# Designing a nanobody against a bacterial YdhG-like protein

A tyrosine on a loop of the target, a bacterial YdhG-like domain-containing protein, sits surrounded by side chains of the starting nanobody. What should a binder offer this ring and the surface around it?

Target sequence: MAETSRIDAYLNRLPEDQRTALNRVRKQVRSLLPNAEETISYGMPAFKVGDRAVVWFAGWKAHCSIYPLTDRFLRSHSEALKGFQRTKGSLHFTPAVPIPDDLLAALVRERLGDLEREGPGE

Starting nanobody: QLQLVESGGGLVQAGGSLRLSCTASGSTNIMGWFRQGPGKEREFVASIVVGSGYTYYVDSVKGRFTISRDNAKNTLYLQMNSLKSEDTAVYYCAALVFRDDGWTEHWGKGTRVTVSS

Predicted complex (target, then binder):
Amino acid sequence: MAETSRIDAYLNRLPEDQRTALNRVRKQVRSLLPNAEETISYGMPAFKVGDRAVVWFAGWKAHCSIYPLTDRFLRSHSEALKGFQRTKGSLHFTPAVPIPDDLLAALVRERLGDLEREGPGE
Amino acid sequence: QLQLVESGGGLVQAGGSLRLSCTASGSTNIMGWFRQGPGKEREFVASIVVGSGYTYYVDSVKGRFTISRDNAKNTLYLQMNSLKSEDTAVYYCAALVFRDDGWTEHWGKGTRVTVSS
């Protein structure tokens, strides 16, 4: 069995409710990106395809976040995002009001599609 | 093209302090400090989420280093206290800029910090 992953180490330092909520996000993202590297980037959990991060996520004192949230995604999913706080490039959620699976999947797929359109920017 | 310019590196005695600065030529979403010591891979030191001000630190610098940002000057700081010889490295400023069609990562040229015994 491999050593405890870097994301596991990060999550084990969080309050139980945030750890549970972010593990759910992690499992969903892992199912969408089965070959992605699970790592820590800029101090936060991230899923990478090649050398490019698809998403970052984090637990903070008052909420959890997922990055990046683009203006295009916000415009195209505005109804689904109504119940969630947002800041510069960030979607906020809480253990009590988690990101729906379909919305998370849409975000991950849009990010992966954007990275594929960038081409070999390695 | 976003430019990141570091300053503040130098030679300092163990136990001493230095403050690194990094001025960005435009808006950023996440900024960080990384360092590369002699014969080592580049490693994460600290980061800050622009706007919210949330910060992260690698354990080895927690309590000794403080990352901060002056929004008006687009300048990132790293206050380094209680310096140890193991902190000797070239320190790089880095930034993530989120766009509608993805994200870009930008790096400064680095500033050298040498901690003498």

Nothing here is measured: the structures are computed, and each effect on binding is a model's judgment of the interface. Residues are numbered sequentially along each chain, not by an antibody scheme.

The tyrosine is target Y42, and binder I30, F34, F44, S47, A94, L96 and E105 lie against it. Each trial mutates the incumbent, the best design so far.

## Trial 1: T28Y and Y56W

Binder T28 hydrogen-bonds through its backbone to target K88, and binder Y56 rests against target Y10 and G43. What do larger side chains do here?

Prediction: The calculation disfavors the pair, and the starting design stays. Binder W56 keeps the old contacts and adds target R13, but binder Y28 has no steady partner. Losing the K88 bond may be the cost, though either mutation could be responsible.

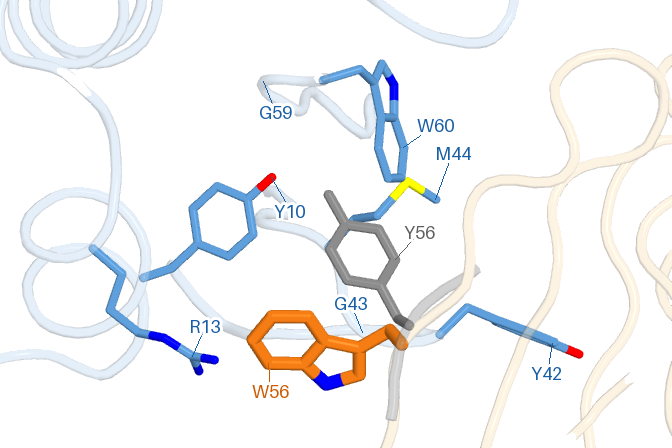
Y56W, with the old side chain gray, the new one orange, and target residues including Y10, R13 and G43 blue. In every panel, a dashed line is a polar contact in that particular model; the text counts only contacts that most of the models share.

## Trial 2: Y56K

What if binder Y56, lying against target Y10 and G43, becomes lysine?

Prediction: The modelled interface improves, and Y56K is carried forward. Lysine keeps both contacts and also reaches target W60. Its flexible chain may fit here more easily than a rigid ring, even though binder K62 now sits near the like-charged target R13.

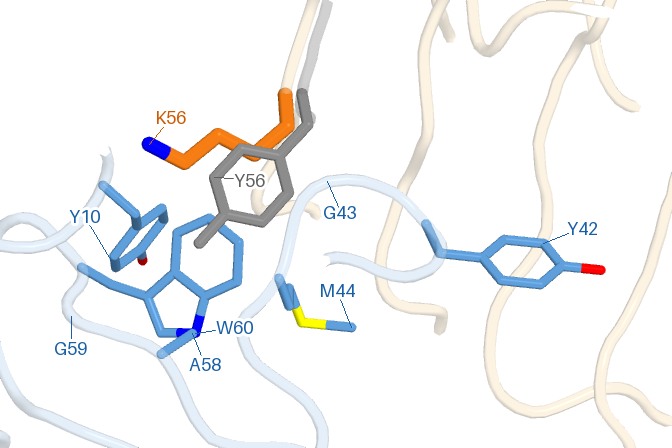
Y56K among target residues including Y10, G43 and W60.

## Trial 3: K56M and G102E

Binder K56 touches target Y10, G43 and W60, while binder G102 only grazes target R111, D114 and E118. What follows from removing one charge and adding another?

Prediction: Predicted binding is reduced. Binder M56 loses target Y10, binder E102 lies near the negative target E118, and binder Y54 loses its hydrogen bond to target H63. Repulsion between the glutamates is plausible, but cannot be separated from the loss of lysine.

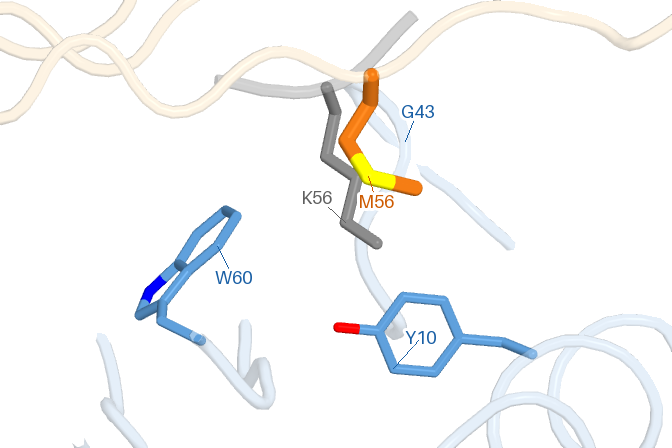
K56M beside target Y10, G43 and W60.

## Trial 4: N29D and G102S

Binder N29 brushes target K88 and G89, and binder G102 is just within reach of target R111, D114 and E118. How much do small changes at these positions matter?

Prediction: The interface deteriorates sharply, and the model cannot place the binder with confidence. Such faint contacts do not explain the loss. One possibility is that these residues shape the binder's loops, since glycine and asparagine readily adopt unusual backbone angles.

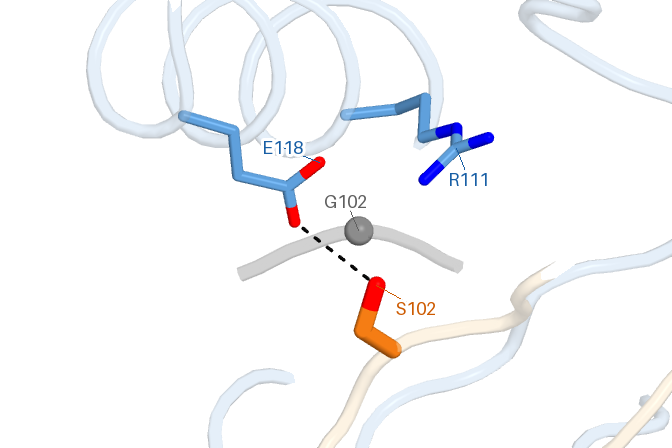
G102S near target R111 and E118.

## Trial 5: D100G

Binder D100 forms a salt bridge with target R75 and hydrogen-bonds to the backbone of target D71 and R72, but also sits near the negative charge of D71. What happens without its side chain?

Prediction: Glycine is disfavored by the calculation. It scarcely meets target T70, D71 and R72, and the salt bridge and hydrogen bonds are gone. Those attractions apparently outweigh any repulsion from D71.

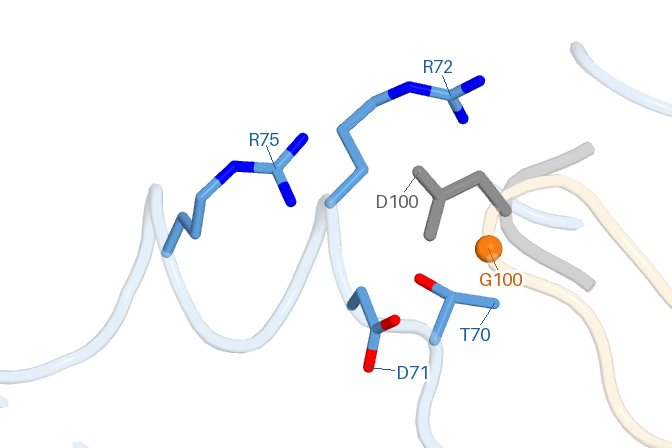
D100G beside target T70, D71, R72 and R75.

## Trial 6: S27M and I30D

Binder S27 skims target K88, while binder I30 nestles against target Y42 and Y67. How do methionine and aspartate fare in their places?

Prediction: Predicted binding is greatly reduced, with no reliable docking. I30D is the likelier cause, because burying a carboxylate against aromatic rings strips away its water with little in return. A contribution from S27M remains possible.

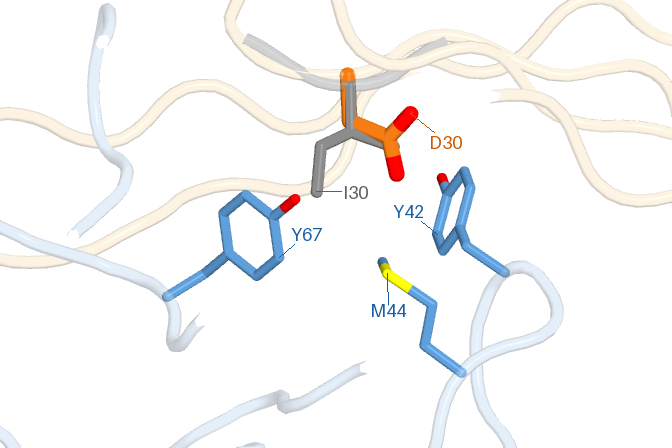
I30D laid onto the earlier design's pose, with target Y42, M44 and Y67.

## Trial 7: S47K and G102E

Binder S47 touches target Y42 and hydrogen-bonds to its backbone, while binder G102 lies at the fringe of target R111, D114 and E118. What does a charge at each position do?

Prediction: The calculation strongly disfavors the pair and settles on no trustworthy arrangement. G102E accompanies a milder loss in trial 3, so suspicion falls on a lysine charge buried beside target Y42, though that mutation is not tested alone.

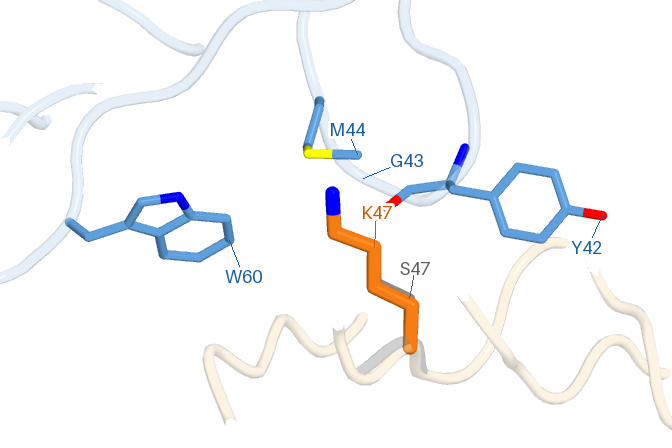
S47K superimposed on the earlier design's pose, with target Y42, G43, M44 and W60.

## Trial 8: D100K

Binder D100 lies near the acidic target D71 and contacts the basic target R72 and R75. How does this mixed patch respond to a reversed charge?

Prediction: The modelled interface deteriorates greatly. Binder K100 makes only glancing contact with target T70, D71 and R72. Lysine fares worse than glycine, probably because it both forfeits the aspartate's bonds and brings positive charge toward the arginines.

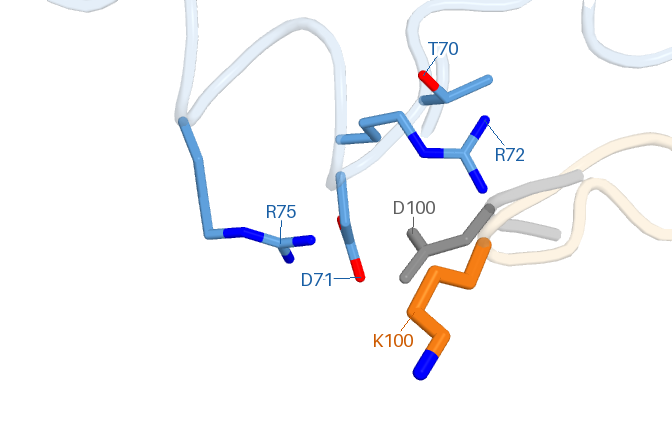
D100K with target T70, D71, R72 and R75.

## Trial 9: S47M and E105D

Binder S47 and E105 each touch target Y42 and hydrogen-bond to it, the serine to its backbone. What if the first grows and the second shortens?

Prediction: Predicted binding is improved, and both mutations join Y56K in the incumbent. Binder M47 lies against target Y42, M44 and W60, binder D105 has no steady contact, and the backbone of binder A95 gains a hydrogen bond to Y42. Methionine plausibly fills a hydrophobic space that serine leaves open, but the credit belongs to the pair.

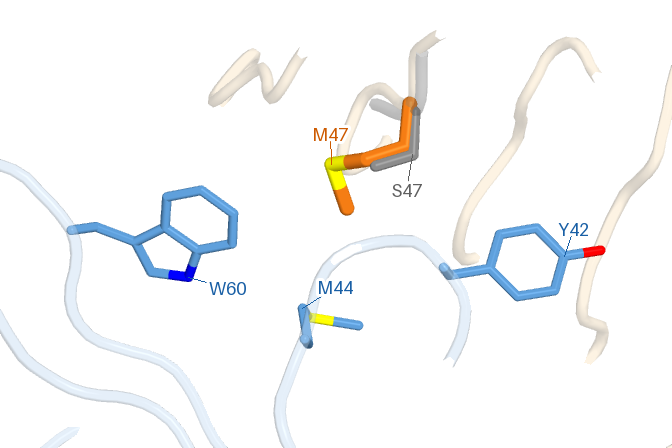
S47M beside target Y42, M44 and W60.

## Trial 10: D100E

Binder D100 still pairs with target R75 and bonds to the backbone of target D71 and R72. Does an extra methylene group matter?

Prediction: Predicted binding is essentially unchanged, so D100 stays. Glutamate keeps the salt bridge and loses the hydrogen bonds, while binder D101 gains a salt bridge with target R72. These changes may roughly cancel.

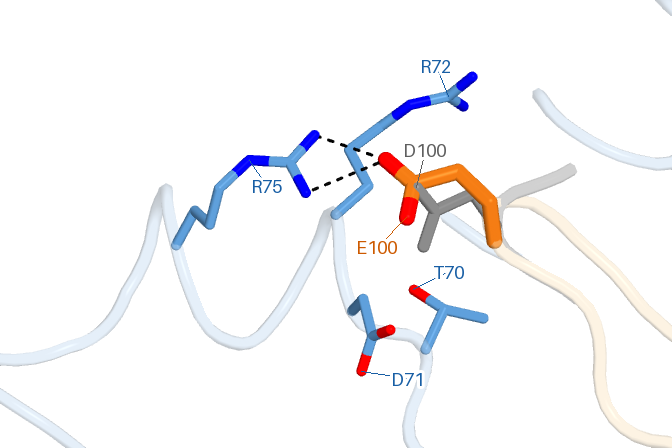
D100E alongside target T70, D71, R72 and R75.

## Trial 11: T55W

Binder T55 hardly reaches target W60. What does a much larger side chain do?

Prediction: The calculation has no clear preference, and the incumbent stands. Tryptophan makes the same marginal contact, which suggests that this side chain points away from the target.

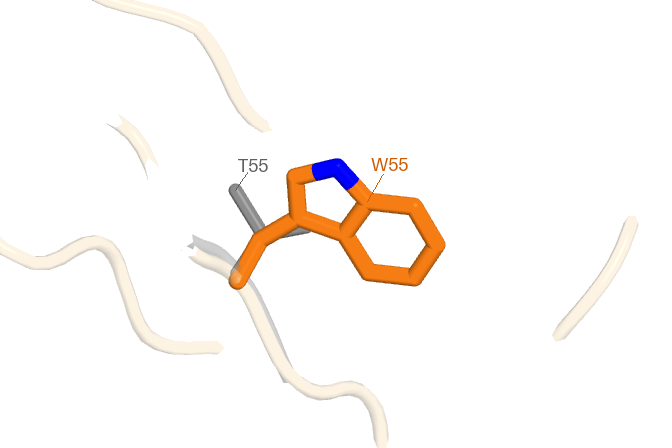
T55W, with no target residue close enough to be drawn.

## Trial 12: S27Y and M47L

Binder S27 lightly touches target K88, and binder M47 sits against target Y42, M44 and W60. How do tyrosine and leucine compare?

Prediction: The pair is heavily disfavored, and the computed placement becomes uncertain. Leucine is hydrophobic too, but its shorter, branched shape may not fit where methionine does. The bulk of binder Y27 could also be responsible.

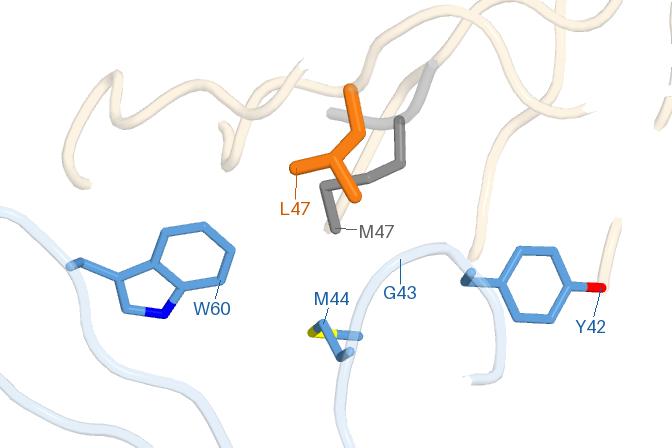
M47L with target Y42, G43, M44 and W60.

## Trial 13: A94Y

Binder A94 lies directly against target Y42. What happens when it carries a ring of its own?

Prediction: Predicted binding falls steeply, and no convincing complex emerges. Alanine probably leaves just enough room for the target's tyrosine, and a second ring would compete for that space.

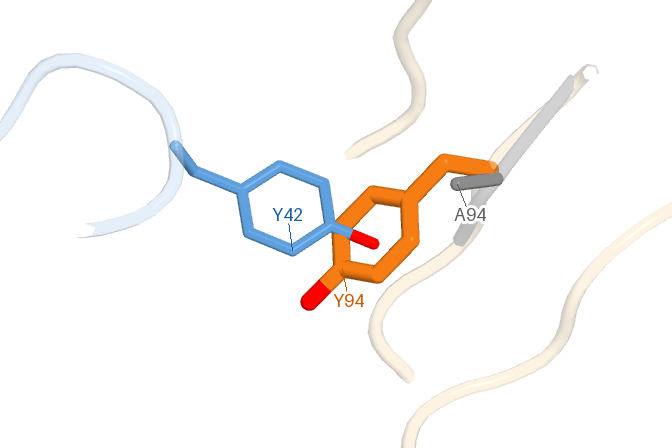
A94Y laid onto the earlier design's pose, with target Y42.

## Trial 14: I30W and G102Y

Binder I30 contacts target Y42 and Y67, while binder G102 grazes target R111 and D114. What comes of making both aromatic?

Prediction: The modelled interface deteriorates severely, leaving the binder's position in doubt. Tryptophan may crowd the target's tyrosines, or replacing glycine may distort the binder's loop. This trial cannot tell the two apart.

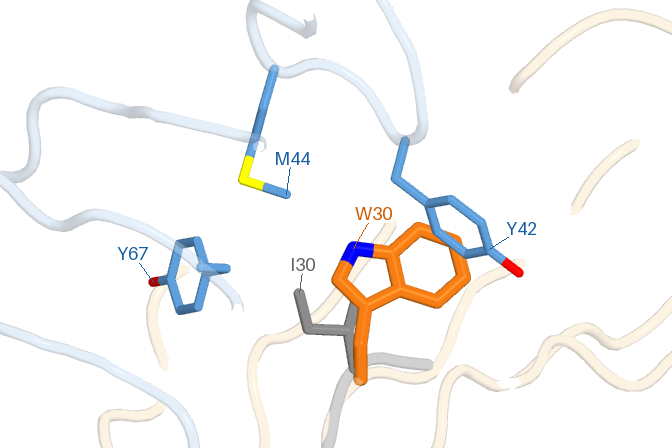
I30W superimposed on the earlier design's pose, with target Y42, M44 and Y67.

## Trial 15: Y54D and W103V

Binder Y54 touches target W60 and hydrogen-bonds to target H63. Binder W103 covers target R52, A53 and W56, with hydrogen bonds to R52 and A53. What if both rings give way to smaller side chains?

Prediction: The calculation favors the pair, and both mutations enter the incumbent. Binder D54 keeps the W60 contact and the H63 bond. Binder V103 leaves R52 and A53 and sits against target W56, P68 and R111. Elsewhere, binder S27 gains a hydrogen bond to target K88. Smaller residues may let the binder settle more comfortably, although neither mutation is isolated.

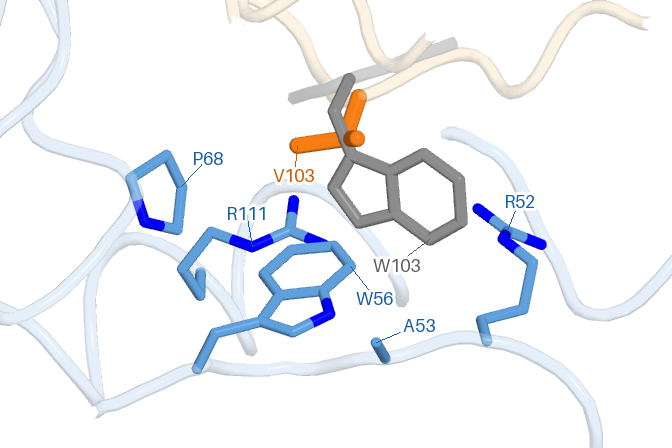
W103V among target R52, A53, W56, P68 and R111.

## Trial 16: S27P and T55D

Binder S27 now hydrogen-bonds to target K88, and binder T55 remains at the margin of target W60. What do proline and aspartate change?

Prediction: The modelled interface is about as good as before, and neither mutation is kept. Binder P27 has no stable contact, while binder K56 regains target Y10 and G43. The serine's bond seems either minor or compensated.

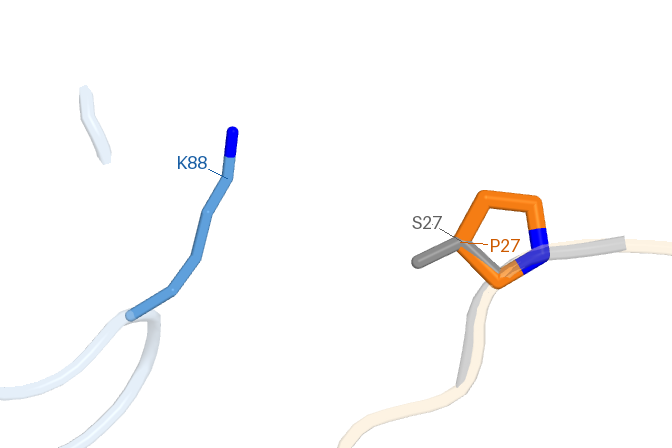
S27P near target K88.

## Trial 17: G32F and D101H

Binder G32 only just meets target Y42, and binder D101 skirts target R72, D114 and E118. What does a ring at each position bring?

Prediction: Predicted binding is reduced. Binder F32 reaches target Y42 and binder H101 hydrogen-bonds to target R72, but binder I30, F44 and M47 all lose contact with Y42. Phenylalanine may disrupt more packing than it supplies, though the histidine's share is unknown.

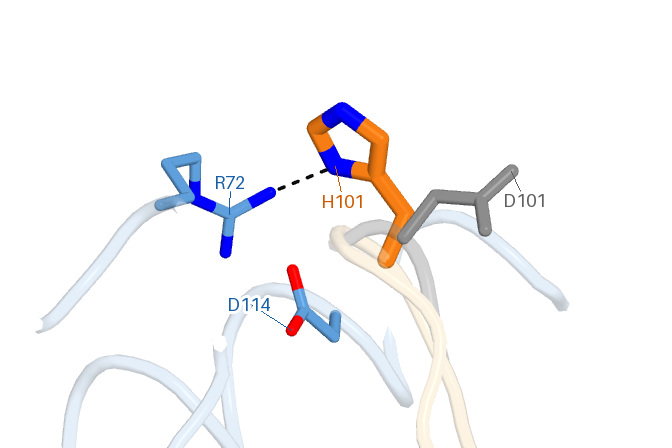
D101H beside target R72 and D114.

## Trial 18: K56D and R99N

Binder K56 rests on target W60, and binder R99 brushes target T70. What happens when one positive charge is reversed and the other removed?

Prediction: Predicted binding is about the same, and the incumbent remains. Binder D56 keeps the W60 contact and forms a salt bridge with target R13, while binder D59 loses its own bridge to R13. The arginine appears simply to change partners.

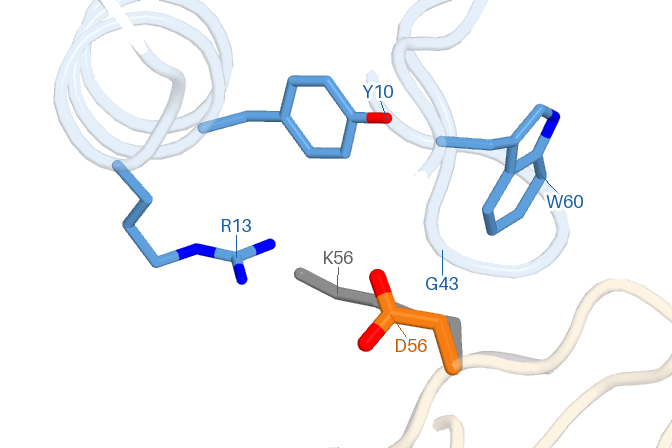
K56D with target Y10, R13, G43 and W60.

## What the target asks of a binder

The best design in the series carries S47M, Y54D, Y56K, W103V and E105D. The calculation favors it by a wide margin over the start and models its interface with confidence.

Final sequence: QLQLVESGGGLVQAGGSLRLSCTASGSTNIMGWFRQGPGKEREFVAMIVVGSGDTKYVDSVKGRFTISRDNAKNTLYLQMNSLKSEDTAVYYCAALVFRDDGVTDHWGKGTRVTVSS

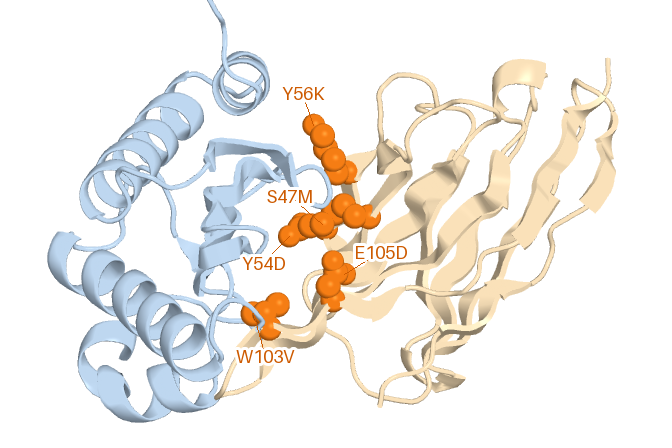
The final complex, with the target pale blue, the binder pale orange, and side chains that differ from the start as orange spheres.

Above all, the predictions favor a fitted hydrophobic pocket for target Y42, lined by binder I30, F34, F44, M47, A94 and L96. In the final model, binder D105 and the backbone of binder A95 add hydrogen bonds to that tyrosine. Position 94 is best kept small, and flexible methionine appears to suit position 47. Variants that bring a charge to position 30 or 47, or a ring to 30 or 32, are disfavored, although each carries a second mutation.

At the target helix bearing R72 and R75, the predictions favor an acid at binder position 100. Aspartate and glutamate serve about equally, while glycine is worse and lysine much worse.

Near target W60, they favor lysine over tyrosine at binder position 56 and also accept aspartate there, so positive charge seems unnecessary. Aspartate at binder position 54, bonding to target H63, and valine at 103, against target W56 and P68, are favored together. Binder position 55 tolerates very different side chains.

Binder G102 is safest left alone, since every paired change that replaces it is disfavored. Throughout, the calculation gives no reason to add bulk for its own sake, least of all where it disturbs the packing around target Y42.